Mutations in a minibinder against ribosomal protein uL24

The target is uL24, a protein of the large ribosomal subunit, from Chloroflexota. Its modelled binding site spans strands and loops, where lysines and arginines lie alongside small polar and nonpolar side chains.

Target sequence: MAAKIRRNDTVYVAAGKDRGKRGTVERVIPSKSRVVVQGVNIIKKHQRPQPGVRQGGIIEMPNPLHISNVRLICPHCDKAVRVSFGTLEDGRKVRRCKTCNETID

The binder has 94 residues and starts as: GPPVRSFANLTSDELGELLEEALERNGYDDYSADYLEALAERGDRQAAVILRFMNLLAALLYADDDDEDDPAVQRTRRILASGDPEMLAVFARQ

Computed backbone of the complex, before any changes:
């Protein structure tokens, strides 16, 4: 199944405390409908002591966002867009921006 | 935007707009989906309805929502078209 939001995409955050920010997708977690966006949705987490870690503490990490709360930024239009799928002449399936009709991949 | 009586035939962008509006209208626009999940687990029905809508939209975002032959799109579109009264109450524009 092809995905509309992929790693290394630029996305716009549409809801939450980081609404209005842009960031690069670090990874996608399809089983939970989540994406991790660099520099967005940073939370503080108490790290418990673990083997090799003698002292716990508070760390900052990006918490996954629900994919429905982000929108793809087209690198050609530089705005939030809808995506369709097209097929290249070699048979590869690619994403296209529905606004400017350029290939995003 | 225009009044919404059904989610059938709305694009993923239009569904996303409804979600954004509903989150803002209900004071959830500063909250993560993980927080909404916690609220739903404590019995907050509105949060549960919003999460259900978010997961339906996510299914369209992982597929080509214009691909009528995609089983995930077909299944999601059937659920959206079913006219769930709780979902309409939360997401419909007047």
């Amino acid at each position: 199944m092809a995905a509309k939001i992929r790693r290394n995409d630029t996305v716009y955050v549409a809801a939450g405390k980081d609404r209005g920010k842009r960031g690069t997708v670090e990874r996608v977690i399809p089983s939970k409908s989540r994406v991790v966006v660099q520099g967005v949705n940073i939370i503080k987490k108490h790290q418990r002591p673990q083997p090799g870690v003698r002292q716990g503490g508070i760390i900052e990490m990006p918490n996954p966002l629900h994919i429905s709360n982000v929108r793809l930024i087209c690198p050609h239009c530089d705005k939030a867009v809808r995506v369709s799928f097209g097929t290249l002449e070699d048979g590869r399936k690619v994403r296209r921006c529905k606004t400017c009709n350029e290939t995003i991949d | 935007g225009p009044p919404v009586r059904s989610f059938a035939n709305l694009t993923s962008d239009e569904l996303g707009e409804l979600l954004e509006e509903a989150l803002e209208r209900n004071g959830y626009d500063d909250y993560s989906a993980d927080y909404l999940e916690a609220l739903a687990e404590r019995g907050d029905r509105q949060a549960a309805v919003i999460l259900r809508f978010m997961n339906l939209l996510a299914a369209l975002l992982y597929a080509d929502d214009d691909d009528e032959d995609d089983p995930a799109v077909q299944r999601t579109r059937r659920i959206l078209a079913s006219g769930d009264p709780e979902m309409l109450a939360v997401f419909a524009r007047q």

Binder helix 1 lies against target A14, R19, S68 and R82, helix 2 meets target R34, N63 and H66, and helix 3 reaches from target H66 to P30 and K4. All structures and binding effects here come from computation rather than measurement. Mutations always refer to the binder, and each variant is compared with the parent sequence, meaning the best design up to that point.

Problem 1. Should D30G/E37L be avoided?

Solution. Yes, predicted binding drops, and the parent sequence stays. Binder E37, in helix 2, forms a salt bridge with target R34 that leucine cannot make. Binder D30 only grazes target G16 and K17, but glycine could loosen its loop. The variant has no reliable modelled pose, so both explanations are inferences.

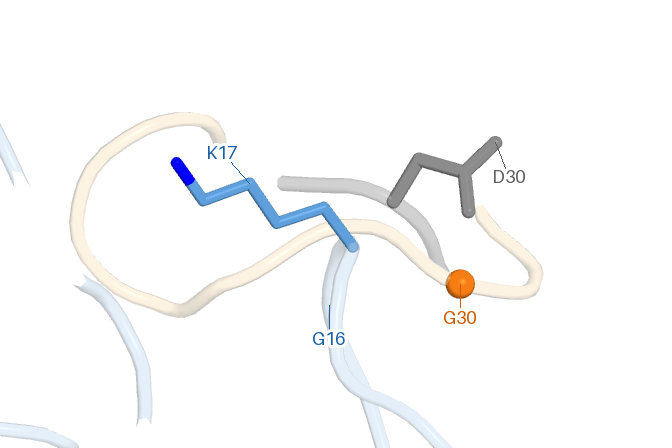
D30G beside target G16 and K17, with the old side chain gray, the new one orange and target residues blue. The close-ups each come from a single predicted structure, whose polar contacts are dashed; only those that persist from model to model count as bonds in the text.

Problem 2. Does the D13Q/L23Q/M54Y variant bind the target less or more avidly than the parent sequence?

Solution. Far less avidly, by prediction, so it is set aside. In helix 1, binder D13 rests against target R82 and pairs with its charge, while binder L23 skims target A15 and N69. In helix 3, binder M54 lies against target H66. No dependable pose emerges, but glutamine cannot keep the salt bridge, and a rigid tyrosine may fit poorly where flexible methionine sits.

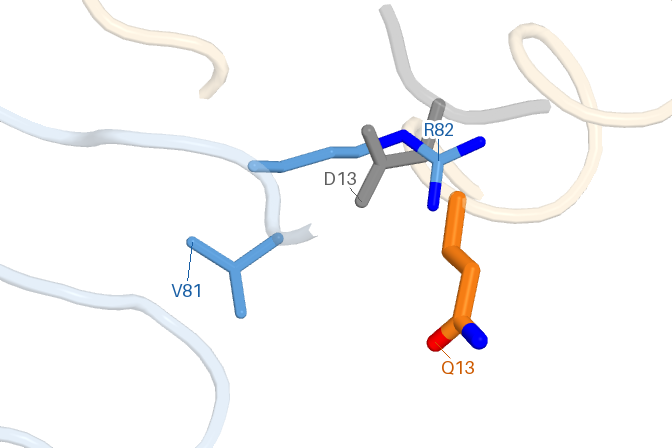
D13Q with target V81 and R82.

Problem 3. Does the L60K/D65R/D66E variant lose affinity for the target?

Solution. Yes, much of the predicted affinity is lost, and the parent sequence is kept. Binder loop residues D65 and D66 form salt bridges with target K4 and K98, respectively, and binder L60 in helix 3 brushes the same K4. The variant cannot be placed with confidence. D66E conserves charge, but the other mutations put positive groups near a target lysine, making repulsion a plausible cause.

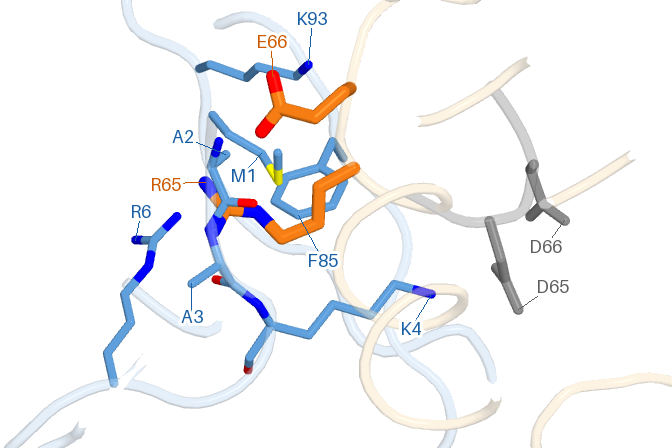
D65R and D66E, laid onto the parent sequence's pose, with target K4, R6, F85 and K93.

Problem 4. Should M54Q/N55R/Y62Q be avoided?

Solution. Yes, computed binding falls steeply, and none of these helix 3 mutations is kept. Binder M54 leans on target H66, binder N55 hydrogen-bonds to that histidine, and binder Y62 covers target V28, P30, S33 and I67. The glutamines probably give up nonpolar packing, although without a trustworthy pose or separate variants the blame cannot be divided.

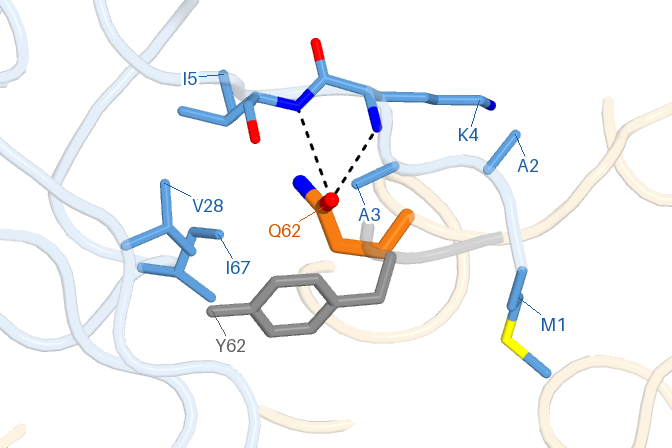
Y62Q with target K4, I5, V28 and I67.

Problem 5. Is the E17D/Y62L variant a less or more avid binder than the parent sequence?

Solution. It is predicted to be far more avid, and it becomes the parent sequence. In helix 1, binder E17 hardly engages target R71, whereas the shorter D17 forms a salt bridge with it. Binder L62 keeps the tyrosine's packing against target P30 and I67 while giving up V28 and S33, and binder L61 loses its packing against target S68. A better placed charge, a better fitting hydrophobic side chain, or both could account for the gain.

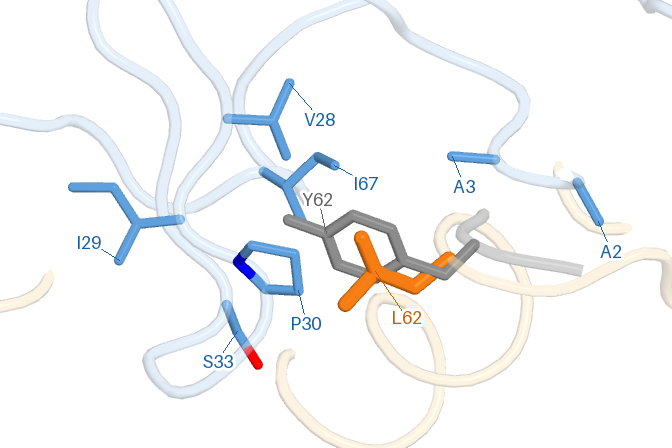
Y62L with target V28, P30, S33 and I67.

Problem 6. Does the D30P/D34L variant lose affinity for the target?

Solution. Yes, the computed loss is large, and the variant is dropped. Binder D34 in helix 2 pairs with target R34, and leucine removes that attraction. Binder D30 has only a glancing contact with target G16 and K17, though proline could force its loop into an unsuitable shape. There is no convincing pose against which to check either idea.

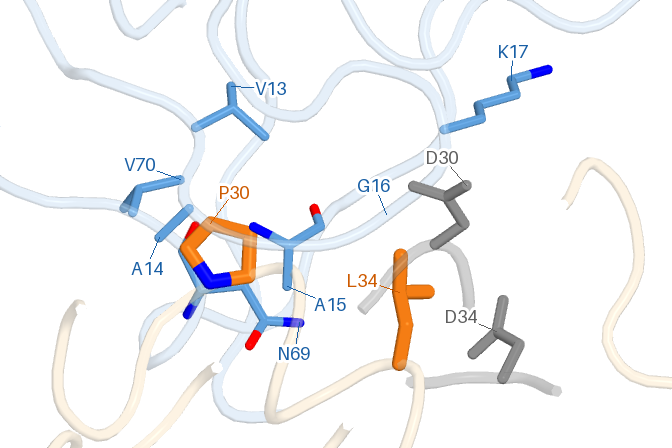
D30P and D34L, laid onto the parent sequence's pose, with target A15, G16, K17 and N69.

Problem 7. Should E20Q/N55F/A58V be avoided?

Solution. Yes, binding is expected to drop sharply, so the parent sequence stands. Binder E20 in helix 1 touches target A14 and forms a salt bridge with target R71. Glutamine lacks that charge, and phenylalanine cannot replace the hydrogen bond from binder N55 to target H66. Binder A58 in helix 3 just reaches target S33, H66 and I67, where valine might be crowded. The variant's pose is unresolved.

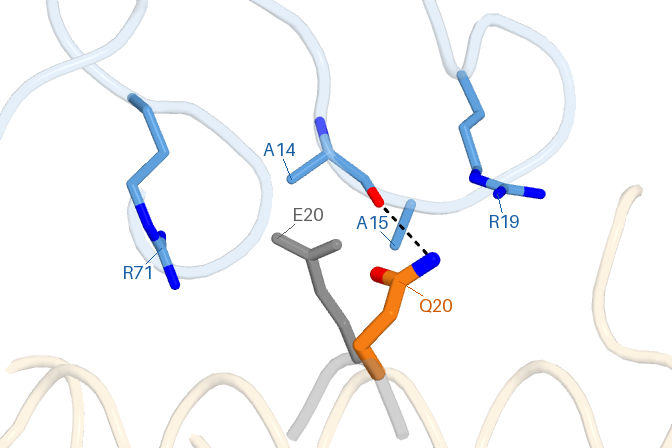
E20Q with target A14, A15, R19 and R71.

Problem 8. Would the G16M/M54A/L62E variant bind less or more avidly than the parent sequence?

Solution. Much less avidly, according to the prediction, and it is not carried forward. Binder G16 in helix 1 makes a backbone hydrogen bond to target R71, which methionine's bulk might disturb. M54A trims the side chain resting on target H66, and L62E brings a negative charge to nonpolar target P30 and I67. Any of these could contribute, and no reliable pose distinguishes them.

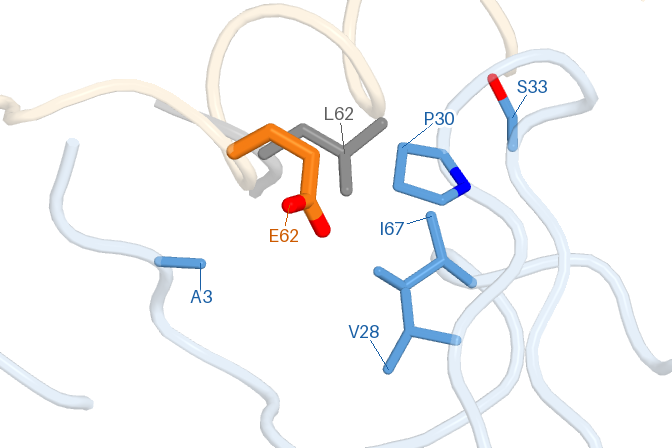
L62E with target V28, P30, S33 and I67.

Problem 9. Does the D30Y/Y35E/D65E variant lose affinity for the target?

Solution. No, it gains predicted affinity and becomes the parent sequence. Binder Y30 settles against target G16, which the aspartate only skims. Binder E65 preserves the salt bridge with target K4, while binder position 35 in helix 2 has no lasting target contact before or after. Elsewhere, binder T11 stops packing against target R82. The new loop packing may help, as may extra negative charge near a basic site, but no mutation is tested alone.

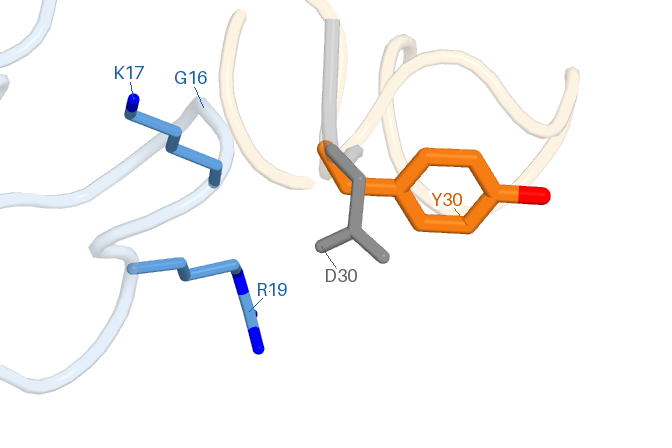
D30Y with target G16, K17 and R19.

Problem 10. Should L57Y/L62K/D70N be avoided?

Solution. Not necessarily; the predicted effect is about neutral, and the parent sequence stays. Binder Y57 in helix 3 rests on target S68 as leucine does, and binder M54 now meets that serine too. Binder K62 retains packing against target P30 and I67, presumably through its hydrocarbon stem, and adds hydrogen bonds to target S33 and the P30 backbone. Binder loop position 70 makes no steady contact either way. The added contacts bring no clear net benefit.

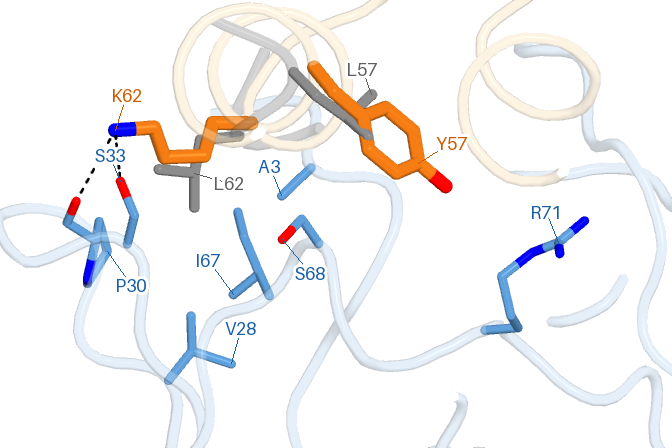
L62K and L57Y with target P30, S33, I67 and S68.

Problem 11. Does the Y30N/N55R variant bind less or more avidly than the parent sequence?

Solution. About equally avidly, as modelled, so the parent sequence is retained. Binder N30 only brushes target G16, K17 and R19, in place of tyrosine's packing against the glycine. Binder R55 grazes target H66 without asparagine's hydrogen bond. Neither original contact therefore appears essential.

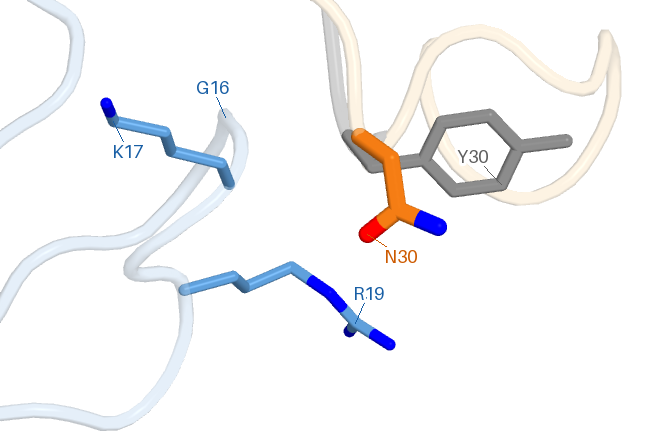
Y30N with target G16, K17 and R19.

Problem 12. Does the D34H/L62Y/D70I variant lose affinity for the target?

Solution. Yes, computed affinity is lost, and the variant is set aside. Binder H34 scarcely reaches target R34, so that salt bridge disappears. Binder Y62 extends beyond target P30 and I67 to V28 and S33, and hydrogen-bonds to the target R34 backbone. Binder T11 regains target R82, while binder position 70 still has no steady partner. The missing charge pair may outweigh the added contacts, or tyrosine may simply fit less comfortably than leucine.

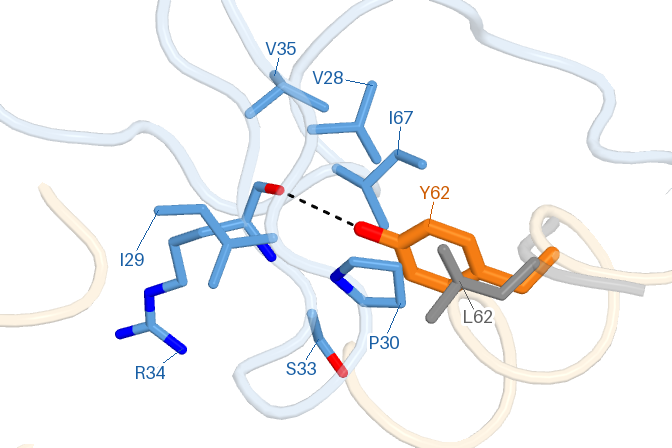
L62Y with target V28, P30, S33, R34 and I67.

Problem 13. Should M54F/E65W be avoided?

Solution. Yes, predicted binding drops greatly, and neither mutation is kept. Binder F54 lies against target S68 instead of H66, and binder W65 trades the salt bridge with target K4 for packing against target A2, F85 and K93. The whole binder shifts. Its D13 moves from target R82 to S84, its D17 switches from target R71 to K98, its E20 gains target R82, and its S12 loses a hydrogen bond to target K4. The bulky rings seem to suit the original arrangement poorly.

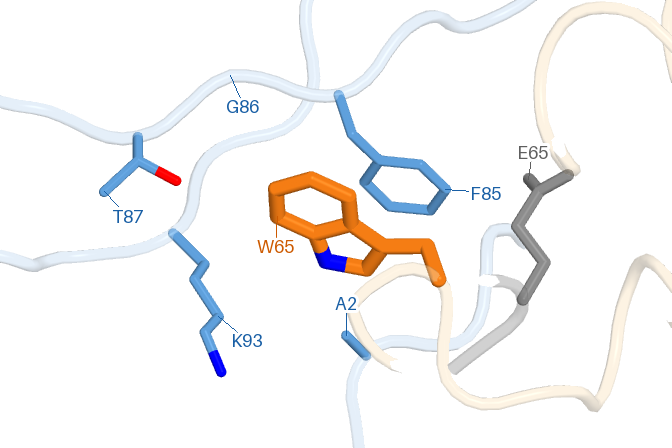
E65W with target A2, F85 and K93, the old binder laid onto the new pose.

Problem 14. Is the L23W/M54E/N55D variant a less or more avid binder than the parent sequence?

Solution. It is computed to be far less avid, so the parent sequence stands. Binder W23 packs against target A15 and N69, which leucine only skims, and binder D55 keeps the hydrogen bond to target H66. Binder E54, however, leaves that histidine for target S68. The contacts alone hardly explain so large a drop, though stripping water from adjacent acidic groups could add to the cost of losing methionine's packing.

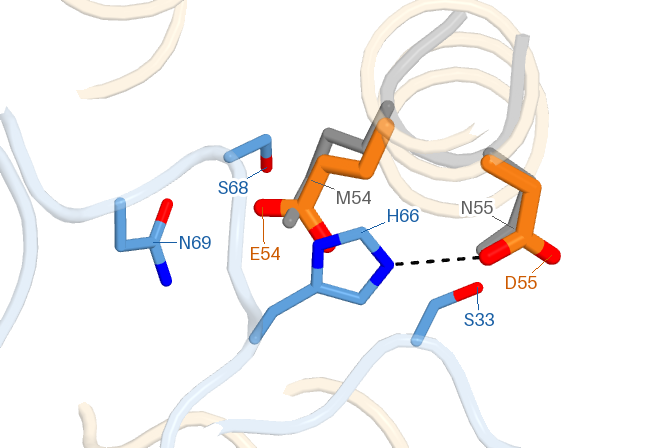
M54E and N55D with target S33, H66, S68 and N69.

Problem 15. Does the G16A/L62Q variant lose affinity for the target?

Solution. No, predicted affinity is roughly preserved, and the parent sequence stays. Binder A16 rests against target R71, which glycine hardly touches. Binder Q62 exchanges packing against target P30 and I67 for a hydrogen bond to target S33. Both mutations may be harmless, or their effects may cancel. With binder Q62 and R55 each tolerated in a later background, M54Q becomes the likeliest cause of the drop in Problem 4.

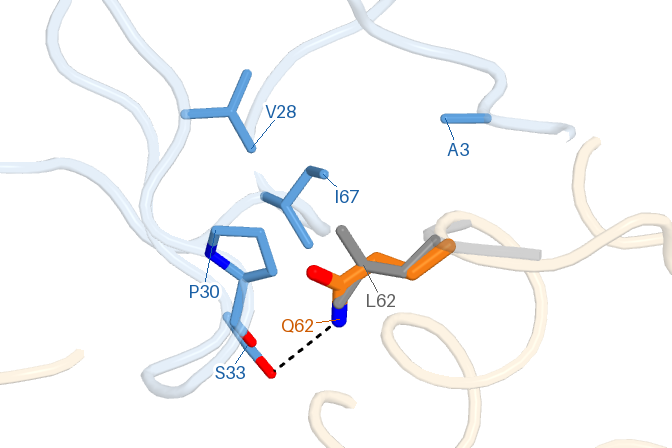
L62Q with target P30, S33 and I67.

Problem 16. Should E14A/E20V/A58I be avoided?

Solution. Yes, modelled binding falls a long way, and the variant is discarded. In the parent sequence, binder E20 forms salt bridges with target R19 and R71, and binder E14, also in helix 1, lightly touches target R82. Removing both acids probably weakens attraction to these arginines. Isoleucine at binder position 58 could also crowd target S33, H66 and I67, but no credible pose is available to show this.

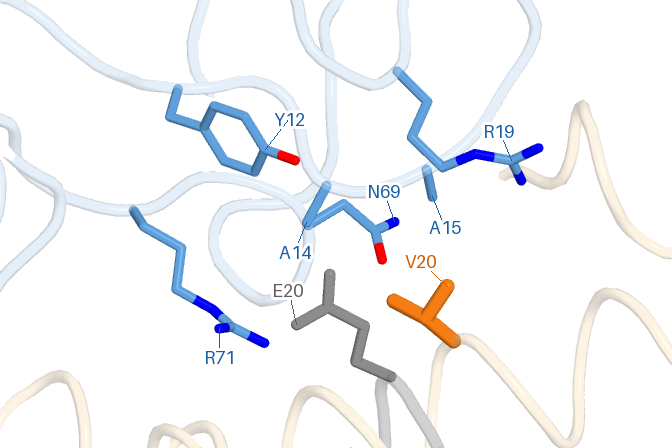
E20V with target A14, R19 and R71.

Problem 17. Would the Y30F/L62R/E65D variant bind less or more avidly than the parent sequence?

Solution. Less avidly, by prediction, so it is not kept. Binder F30 extends its packing from target G16 to K17 and R19 and adds a backbone hydrogen bond with that lysine. Binder D65 retains target K4 and also pairs with target R82, which gains binder T11 and D66 as partners too. Binder D66 further pairs with target K98. Against this, binder R62 gives up target P30 and I67 for a hydrogen bond to target S33, and binder S12 loses its bond to target K4. The contacts do not clearly explain the decline, since glutamine makes the same trade at binder position 62 in a neutral variant.

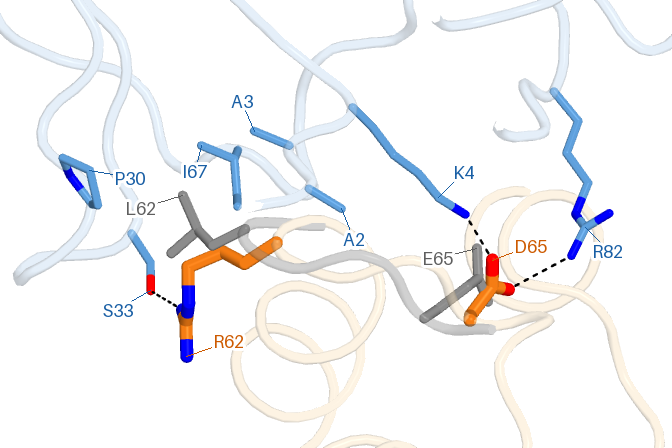
L62R and E65D with target K4, P30, S33, I67 and R82.

Problem 18. Does the M54A/L62P variant lose affinity for the target?

Solution. Yes, the expected loss is severe, and the parent sequence remains. Alanine is probably too short to replace binder M54 against target H66. Proline replaces the leucine lying on target P30 and I67 and, lacking a backbone amide hydrogen, may distort helix 3. The variant's placement is too uncertain to confirm either effect.

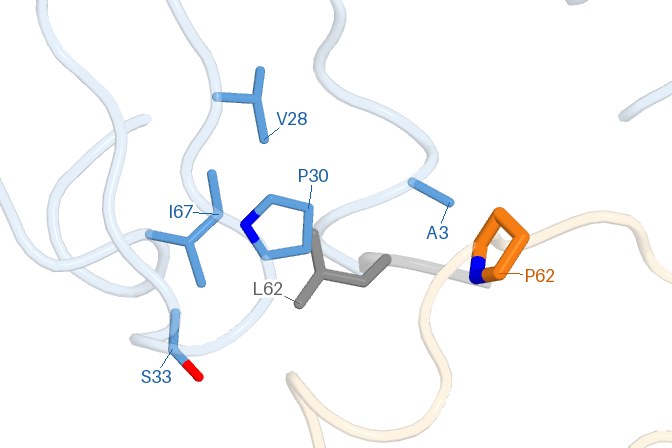
L62P with target V28, P30, S33 and I67.

The best design overall comes from Problem 9. It carries E17D/D30Y/Y35E/Y62L/D65E and is predicted to bind far better than the starting design, with a confidently modelled interface.

Final sequence: GPPVRSFANLTSDELGDLLEEALERNGYDYYSADELEALAERGDRQAAVILRFMNLLAALLLADEDDEDDPAVQRTRRILASGDPEMLAVFARQ

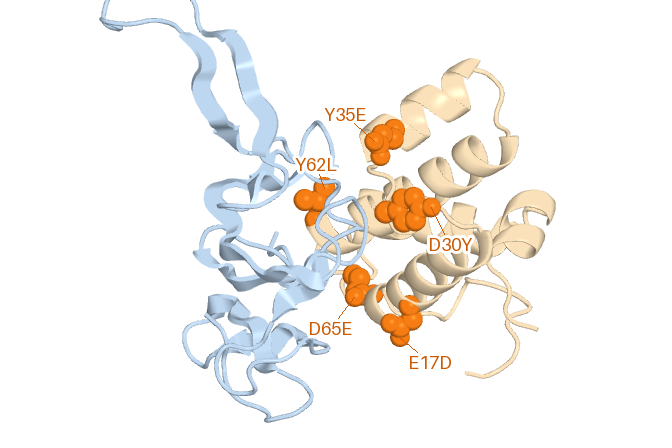
The final complex, with the target pale blue, the binder pale orange and side chains that differ from the start as orange spheres.

The predictions favor a binder that meets this target's positive charges with acidic side chains. Binder D17 pairs with target R71 and R82, binder E20 with target R19 and R71, binder D34 and E37 with target R34, and binder E65 with target K4. Binder E24 and D64 add salt bridges, and binder D29, L61 and D64 hydrogen-bond to the target backbone, although no variant tests these positions.

For packing, the predictions favor methionine at binder position 54, against target H66. Every variant replacing it fares far worse, though always alongside other mutations. They also favor leucine at binder position 62, against target P30 and I67, with lysine and glutamine tolerated in the combinations tried. Alanine is the safest choice at binder position 58, while binder positions 30, 55 and 57 allow some variety.

The predictions argue against combinations that remove the paired acids, put positive charge near target K4, replace binder M54 or introduce proline at the interface. They also give no reason to add bulk merely to touch more of the target, since several variants gain contacts and still lose predicted affinity.